# Fitting a minibinder to a DUF7684 domain

The surface this binder covers is built from helices, a short stretch of strand and nearby loops. It is largely acidic, with some aromatic and basic side chains among the carboxylates. It belongs to a DUF7684 domain-containing protein from Oxalobacteraceae, and the sequence may represent just one domain of that protein.

Target sequence: MQTPQLTYLHVRPDEELPPIGGLPPFLAVLVVDEVCEEMWRWDVSRWLAASNCRYVAAWGQYCEDWAESVDDANLEAFDYGEVPEERLIVTSSHEDEELEDAFWYARHRARHPVLQLSTTVILHIAQHGRKGELERLYLEA

Starting binder, 86 residues: GEITMRFVKGRRGRAYLAVSKDGEYVLAFALSIKDGELVVKTYIAEDVNVKVERVKDKYLIVTFEDGEKLVIDLKELKKAVEKELQ

Co-folded model of the target and the binder:
């Protein structure tokens, strides 16, 4: 059994997205500190759907819209047909919750119906990084 | 060319109208009902050139690169969404 892996990824709104195709199946905890343009949110959602992301727990600015956008992108990847269960991206939105509660949910309740996700990515959307703080909060949740 | 449409139920109170031309995905409309009104979000496939216009809250008009047009009646679309999401 592999030790769970935590990775922190900081992206700034409207930036070109880095390659993530090399990651194993992962859970993304989306920490959205900024209000983002709808078209860029769509770009991020397609980028996640094209990767090995299999769970998105969204917290922060317009997090319900982020979860919806990922759902839309997951379906688009299959031409709005049937999504195989192993390729389904499960989403949750944590509106009106503290970040620590969203992290707790991601650690302790988030489950994929057929996959065991041992890799977690904190995907931080902000002007400035908060790596040390966010990693600590996640590990203590 | 051949324009096809598929109406798909999604999650979170959403439905989709997916549009293909000559067997290739072109765009989709993500559809929901908010405060009794139809909300339409347009997703155009990568590297596809189409124009989408909303005319007088009655029609969505899709103009394909070759000039062919698809006209979607918004009143009928709303009824279909309401029926699917019941």
């Amino acid at each position: 059994m592999q030790t769970p892996q935590l990775t922190y990824l900081h992206v700034r709104p409207d930036e070109e997205l880095p390659p993530i195709g090399g990651l194993p199946p992962f859970l993304a905890v989306l920490v959205v500190d900024e209000v983002c343009e709808e078209m860029w949110r769509w770009d991020v959602s397609r980028w996640l759907a094209a990767s090995n992301c299999r769970y998105v727990a969204a917290w922060g600015q317009y997090c319900e819209d982020w979860a919806e956008s990922v759902d839309d992108a997951n379906l688009e990847a299959f031409d709005y047909g049937e999504v195989p269960e192993e390729r389904l991206i499960v989403t949750s939105s944590h509106e009106d919750e503290e970040l620590e509660d969203a992290f707790w949910y991601a650690r302790h309740r988030a489950r994929h119906p057929v996959l065991q996700l041992s890799t977690t990515v904190i995907l931080h959307i902000a002007q400035h990084g908060r790596k040390g703080e966010l990693e600590r909060l996640y590990l203590e949740a | 060319g051949e324009i096809t449409m598929r109406f798909v139920k999604g999650r979170r109170g959403r439905a989709y109208l997916a549009v293909s031309k000559d067997g290739e995905y072109v765009l989709a409309f993500a559809l929901s009902i908010k405060d009794g009104e139809l909300v339409v979000k347009t997703y155009i496939a990568e590297d596809v050139n189409v124009k989408v216009e909303r005319v007088k809250d009655k029609y969505l008009i899709v103009t394909f690169e070759d000039g062919e047009k698809l006209v979607i009646d918004l009143k009928e679309l709303k009824k279909a969404v309401e029926k699917e999401l019941q």

The binder meets the target mainly through its first four strands and a loop. Each variant is made from the best design so far and compared with it, and all mutations are in the binder. The structures and binding effects described here are all predicted by computer, and none is measured.

## 1. What does R6Y/A45D do to the starting design?

The variant ranks worse and is set aside. In the first strand, R6 hydrogen-bonds to the backbone of target residues D79 and Y80, while tyrosine keeps only the bond to D79. Loop residue A45 grazes the target's R46 and E76, and aspartate finds no lasting partner. Elsewhere, binder E46 gains a salt bridge to target R46, but binder Y25 loses hold of target E76. Either mutation could be responsible.

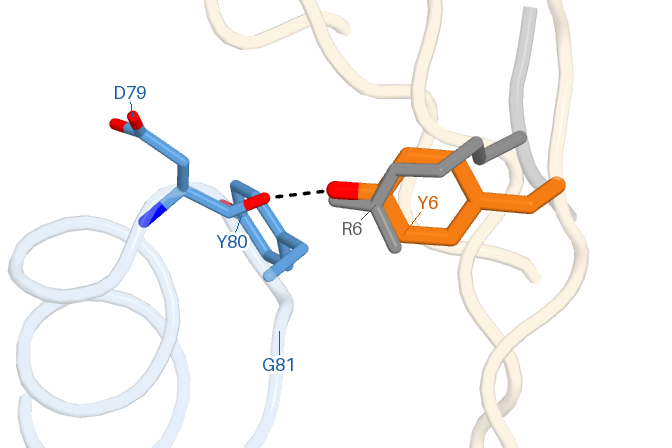
R6Y beside target D79, Y80 and G81, with the old side chain in gray, the new one in orange and target residues in blue. Each close-up shows one of several predicted models, with close polar atoms joined by dashes; a bond that most other predictions lack is treated as absent in the text.

## 2. How does R12W fare in the loop after the first strand?

It ranks worse, so arginine stays. R12 lies against target E68, forms a salt bridge with D71, and hydrogen-bonds to both the side chain and backbone of T91. Tryptophan rests on target E64 and hydrogen-bonds to D71, but gives up the salt bridge and the links to T91. A neutral ring seems a poor substitute for a charged group that donates hydrogen bonds in several directions.

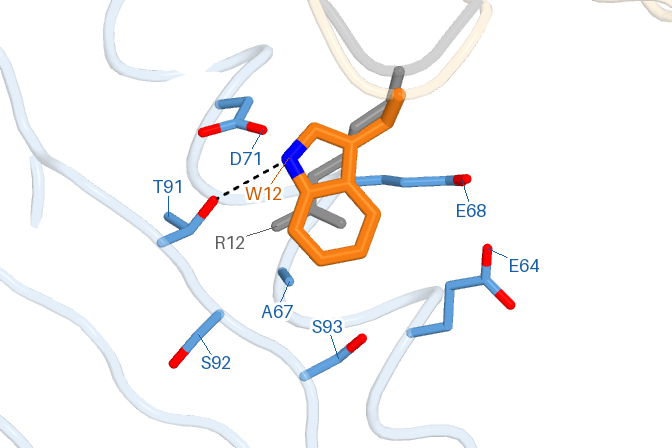
R12W with target E64, E68, D71 and T91.

## 3. What comes of R11K/K58D?

This pair ranks better, and both mutations are carried forward. In the first strand, R11 makes a salt bridge with target D71 and a hydrogen bond to the backbone of I89. Lysine keeps the bridge and settles against D71, though the I89 bond is absent in this model. Position 58, in the sixth strand, has no lasting contact with the target before or after. Lysine's closer fit may help, but neither mutation is tested alone.

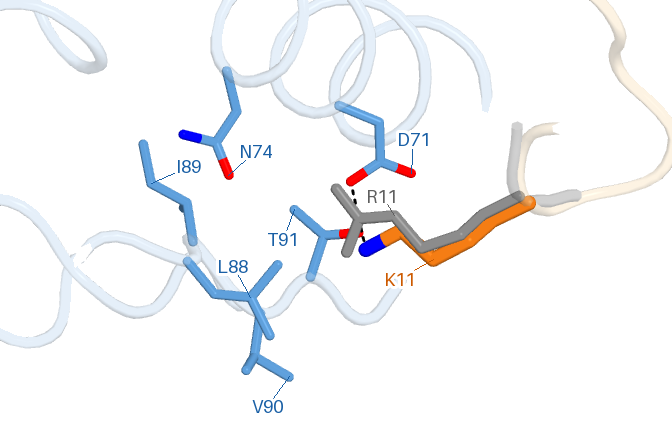
R11K with target D71, I89 and T91.

## 4. What is the effect of A18M in the second strand?

The design ranks far worse, and alanine is kept. A18 sits against the ring of target Y80, whereas methionine touches D79 instead. Binder Y25 loses its contact with D79, and a new salt bridge from binder K34 to target E68 does not rescue the variant. The likely lesson is that a small side chain here leaves room for Y80.

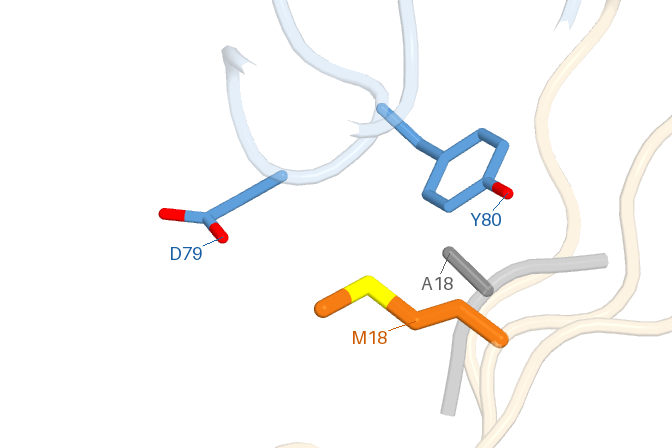
A18M next to target D79 and Y80.

## 5. Where does Y43S/E46S leave the design?

It ranks worse and is dropped. Y43, in the fourth strand, lies against target W42 and D72 and hydrogen-bonds to D72. Serine gives these up for a hydrogen bond to target Y80. In the following loop, binder E46 only brushes target R46, and its serine replacement hydrogen-bonds to it. Binder K41 also loses its salt bridge to target E38. Removing a large side chain from W42 and D72 is a plausible cost, though the mutations cannot be separated.

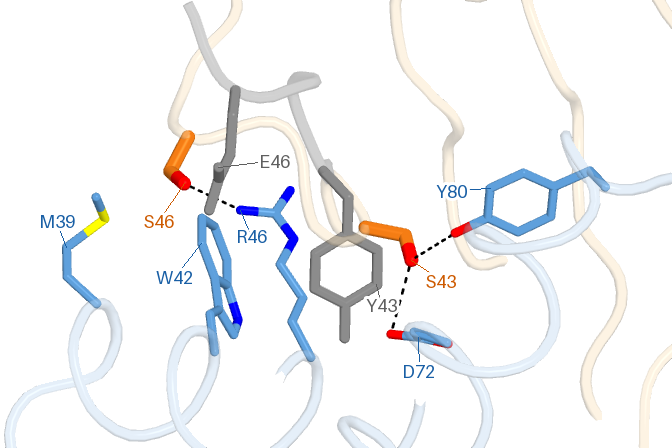
Y43S/E46S with target W42, R46, D72 and Y80, with the old binder laid onto the new pose.

## 6. What happens with Y25F in the third strand?

Phenylalanine ranks worse, and tyrosine remains. Y25 touches target E76, D79 and Y80. Without its hydroxyl, the ring still meets D79 and Y80 but no longer reaches E76, and binder A18 loses contact with Y80. The hydroxyl, which hydrogen-bonds to E76 in the starting design, probably helps seat the ring on this partly polar patch.

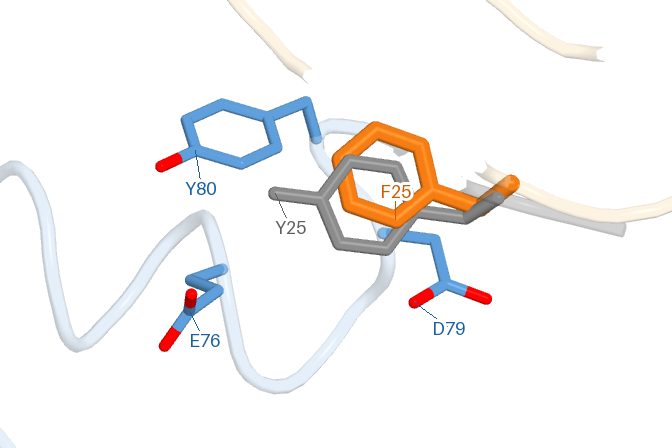
Y25F with target E76, D79 and Y80.

## 7. How does R12Y compare with the best design so far?

It ranks far worse and is discarded. Arginine's salt bridge to target D71 and its hydrogen bonds to T91 vanish, and tyrosine makes no stable contact in their place. As with tryptophan, an aromatic side chain appears unable to connect the target's acidic helix to its neighboring strand.

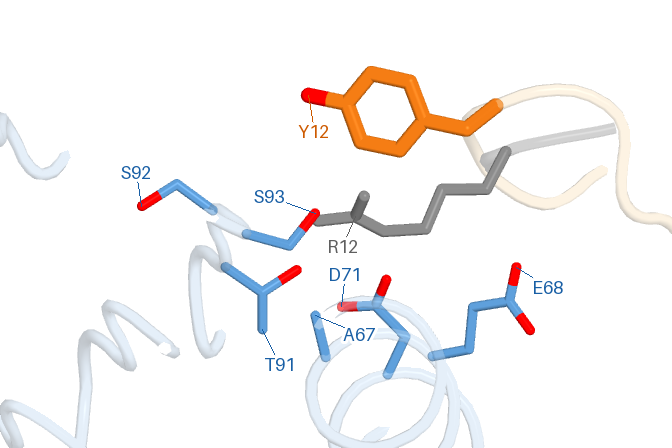
R12Y with target E68, D71 and T91.

## 8. What does S20F change?

The variant ranks far better and becomes the best design so far. S20, in the second strand, has no persistent contact with the target, while phenylalanine reaches loop residue D79 and lies against it. The gain comes even though binder R6 loses its hydrogen bond to the backbone of target Y80. Aspartate is not an obvious partner for a nonpolar ring, so the benefit may come from shape and from covering more of the loop.

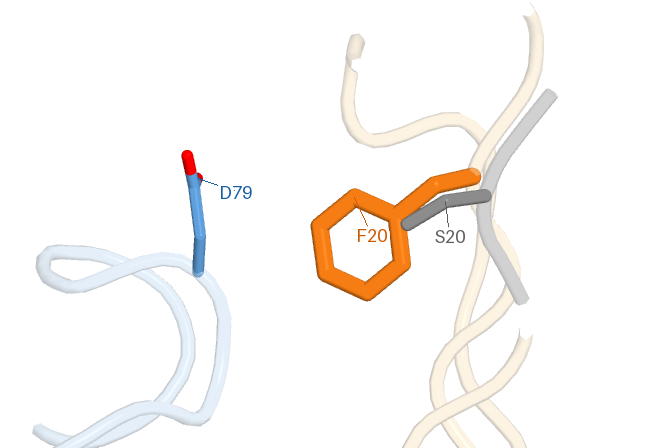
S20F beside target D79.

## 9. What is the result of Y16M/K41R?

Together they rank far worse, and neither is kept. Y16, in the second strand, hydrogen-bonds to target D72 and nestles against D72, L75 and Y80. Methionine has no hydroxyl for that bond and also loses L75. In the fourth strand, K41 rests against target E38 and forms a salt bridge with it. Arginine loses the close fit but bridges to D65 and E68 as well as E38, and like lysine it sits near the target's positive R41. Binder Y25 gains a hydrogen bond to target Y80.

Extra salt bridges evidently do not guarantee a better design. Losing Y16 is a reasonable suspect, but its share is not isolated.

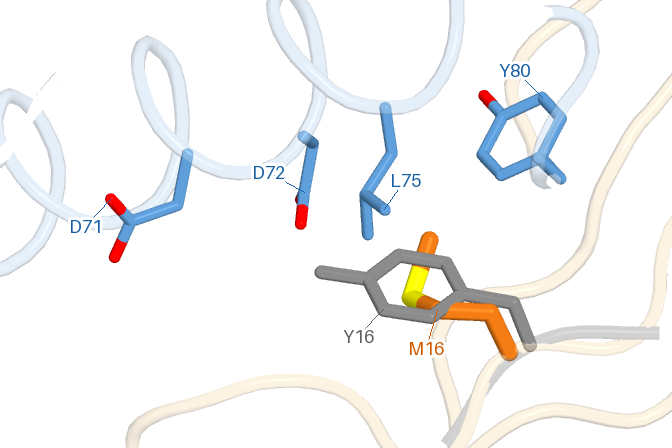
Y16M with target D71, D72, L75 and Y80.

## 10. How does the charge reversal K41E play out?

Glutamate ranks far worse, so lysine stays. Although binder K41 is close to the like-charged target R41, it has a salt bridge to E38. Glutamate loses that bridge and lands near the target's negative E68 and D72. Binder K11 also loses a hydrogen bond to the backbone of target I89, which it makes in the best design so far. The surrounding acids seem to matter more here than the nearby arginine.

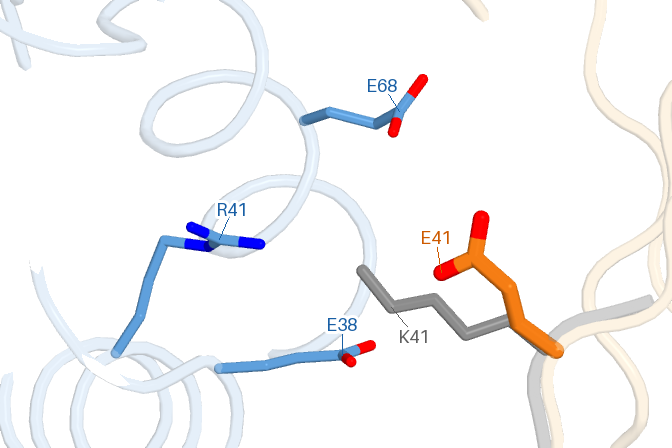
K41E with target E38, R41 and E68.

## 11. What follows from F29L in the third strand?

The ranking is about the same, and the mutation is not adopted. Neither phenylalanine nor leucine holds a contact with the target, which fits the neutral result. The bond from binder K11 to the backbone of target I89 disappears here too, suggesting that it is not essential.

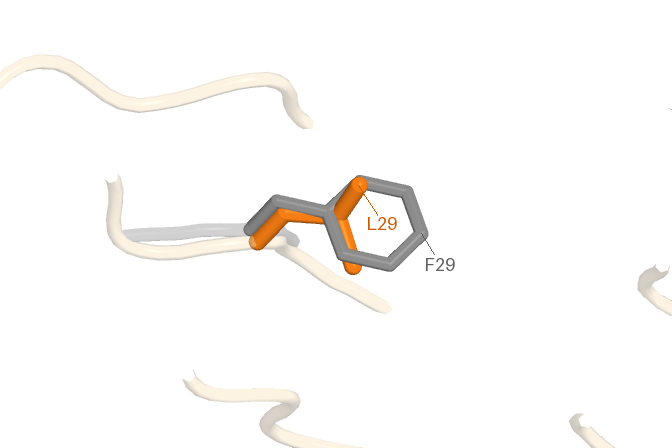
F29L, with no target residue close enough to be drawn.

## 12. How does the binder respond to A28L/I44L?

It ranks far worse, and both mutations are rejected. Beforehand, A28 in the third strand touches target Y80, and I44 in the fourth hydrogen-bonds through its backbone to target R46. The variant cannot be placed on the target with confidence, so its new contacts are unknown. Leucine at 28 may crowd Y80, as methionine at 18 seems to, but I44L could also contribute.

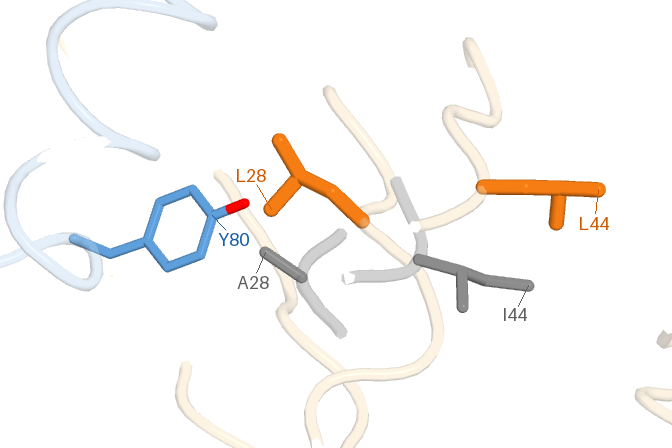
A28L/I44L with target Y80.

## 13. What difference does F20Q make?

The design ranks worse with glutamine, and phenylalanine is retained. The contact with target D79 is lost, while binder R6 regains its bond to the backbone of target Y80. This roughly reverses the changes seen with S20F, and suggests that a ring held against D79 is worth more than that hydrogen bond.

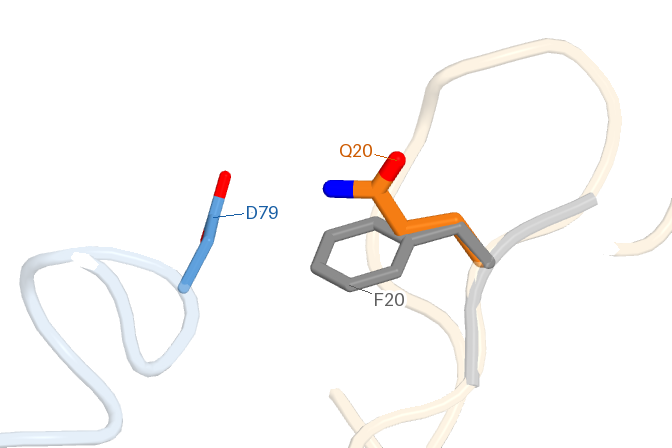
F20Q beside target D79.

## 14. What about F20Y/Y25F?

This combination ranks worse and is not carried forward. Tyrosine at 20 trades phenylalanine's close fit against target D79 for a hydrogen bond to its backbone, and binder R6 loses its own bond there. Phenylalanine at 25 touches target D79 and Y80 but gives up E76, including the hydrogen bond. Binder R12 slips off target E68, while binder E46 gains a salt bridge to target R46. Since Y25F already ranks worse alone, F20Y cannot be judged from this pair.

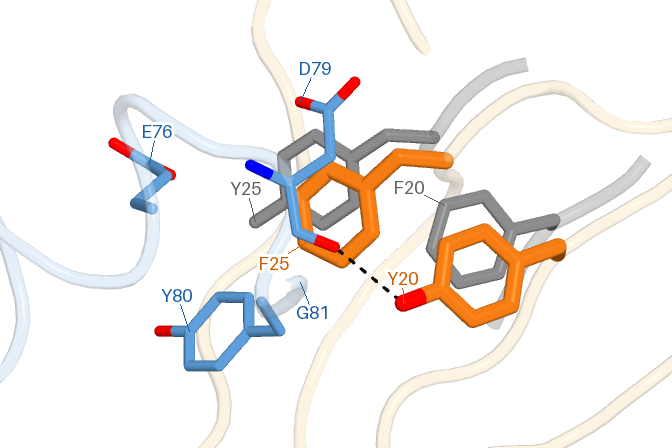
F20Y/Y25F with target E76, D79, Y80 and G81.

## 15. How does R12L turn out?

Leucine ranks worse, leaving arginine in place. The contacts of R12 with target E68, D71 and T91 all go, and leucine forms no lasting ones. Binder K11 shifts its hydrogen bond from target I89 to T91, and binder V8 meets target Y80, without making up the loss. Like both aromatic replacements, leucine lacks the positive charge this site appears to prefer.

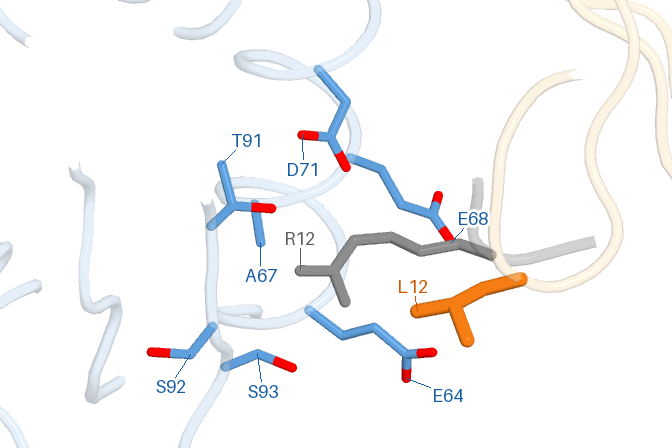
R12L with target E68, D71 and T91.

## 16. What does F20S/Y43R bring?

The variant ranks about level with the best design so far, which stays unchanged. Serine at 20 loses target D79, and binder R6 recovers its bond to the backbone of target Y80. Arginine at 43 still lies against target W42 and replaces tyrosine's hydrogen bond to D72 with a salt bridge. Binder R12 shifts from resting on target E68 to resting on T91. Given the large gain from S20F, Y43R may be offsetting its reversal, but it is never tested alone.

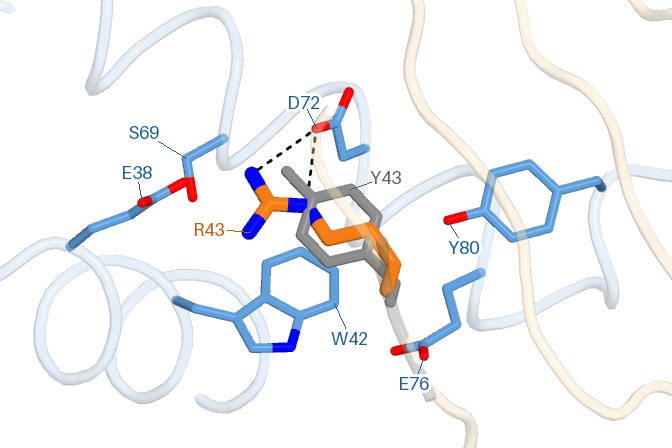
Y43R with target W42, D72 and E76.

## The resulting design

The best design overall carries R11K/S20F/K58D. It ranks far better than the start, and its interface is predicted with confidence.

Final binder: GEITMRFVKGKRGRAYLAVFKDGEYVLAFALSIKDGELVVKTYIAEDVNVKVERVKDDYLIVTFEDGEKLVIDLKELKKAVEKELQ

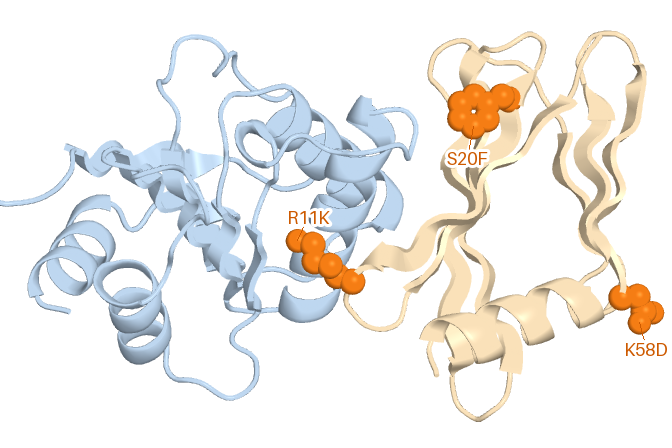
The whole final complex, with the target in pale blue, the binder in pale orange and the side chains that differ from the start as orange spheres.

## What this target wants from a binder

Along the target's acidic helices, the predictions favor positive side chains: binder K11 and R12 at D71, R14 at E68 and D72, and K41 at E38. R12 also reaches target T91, and every replacement tried there ranks worse. R14 is never varied, so only its modelled contacts speak for it.

Around the target's D79 and Y80, the predictions favor rings alongside small residues. Phenylalanine at binder position 20 covers D79, tyrosine at 25 reaches E76, and tyrosine at 16 spans D72, L75 and Y80. Alanines at 18 and 28 appear to leave Y80 room, while binder R6 holds the loop's backbone. Position 43 seems to need a large side chain that meets target W42 and bonds to D72, either tyrosine or possibly arginine. The evidence for 6, 16, 28 and 43 comes only from paired mutations.

The predictions argue against a neutral residue at 12, a negative charge at 41, added bulk at 18 and perhaps 28, and removing the hydroxyl at 25.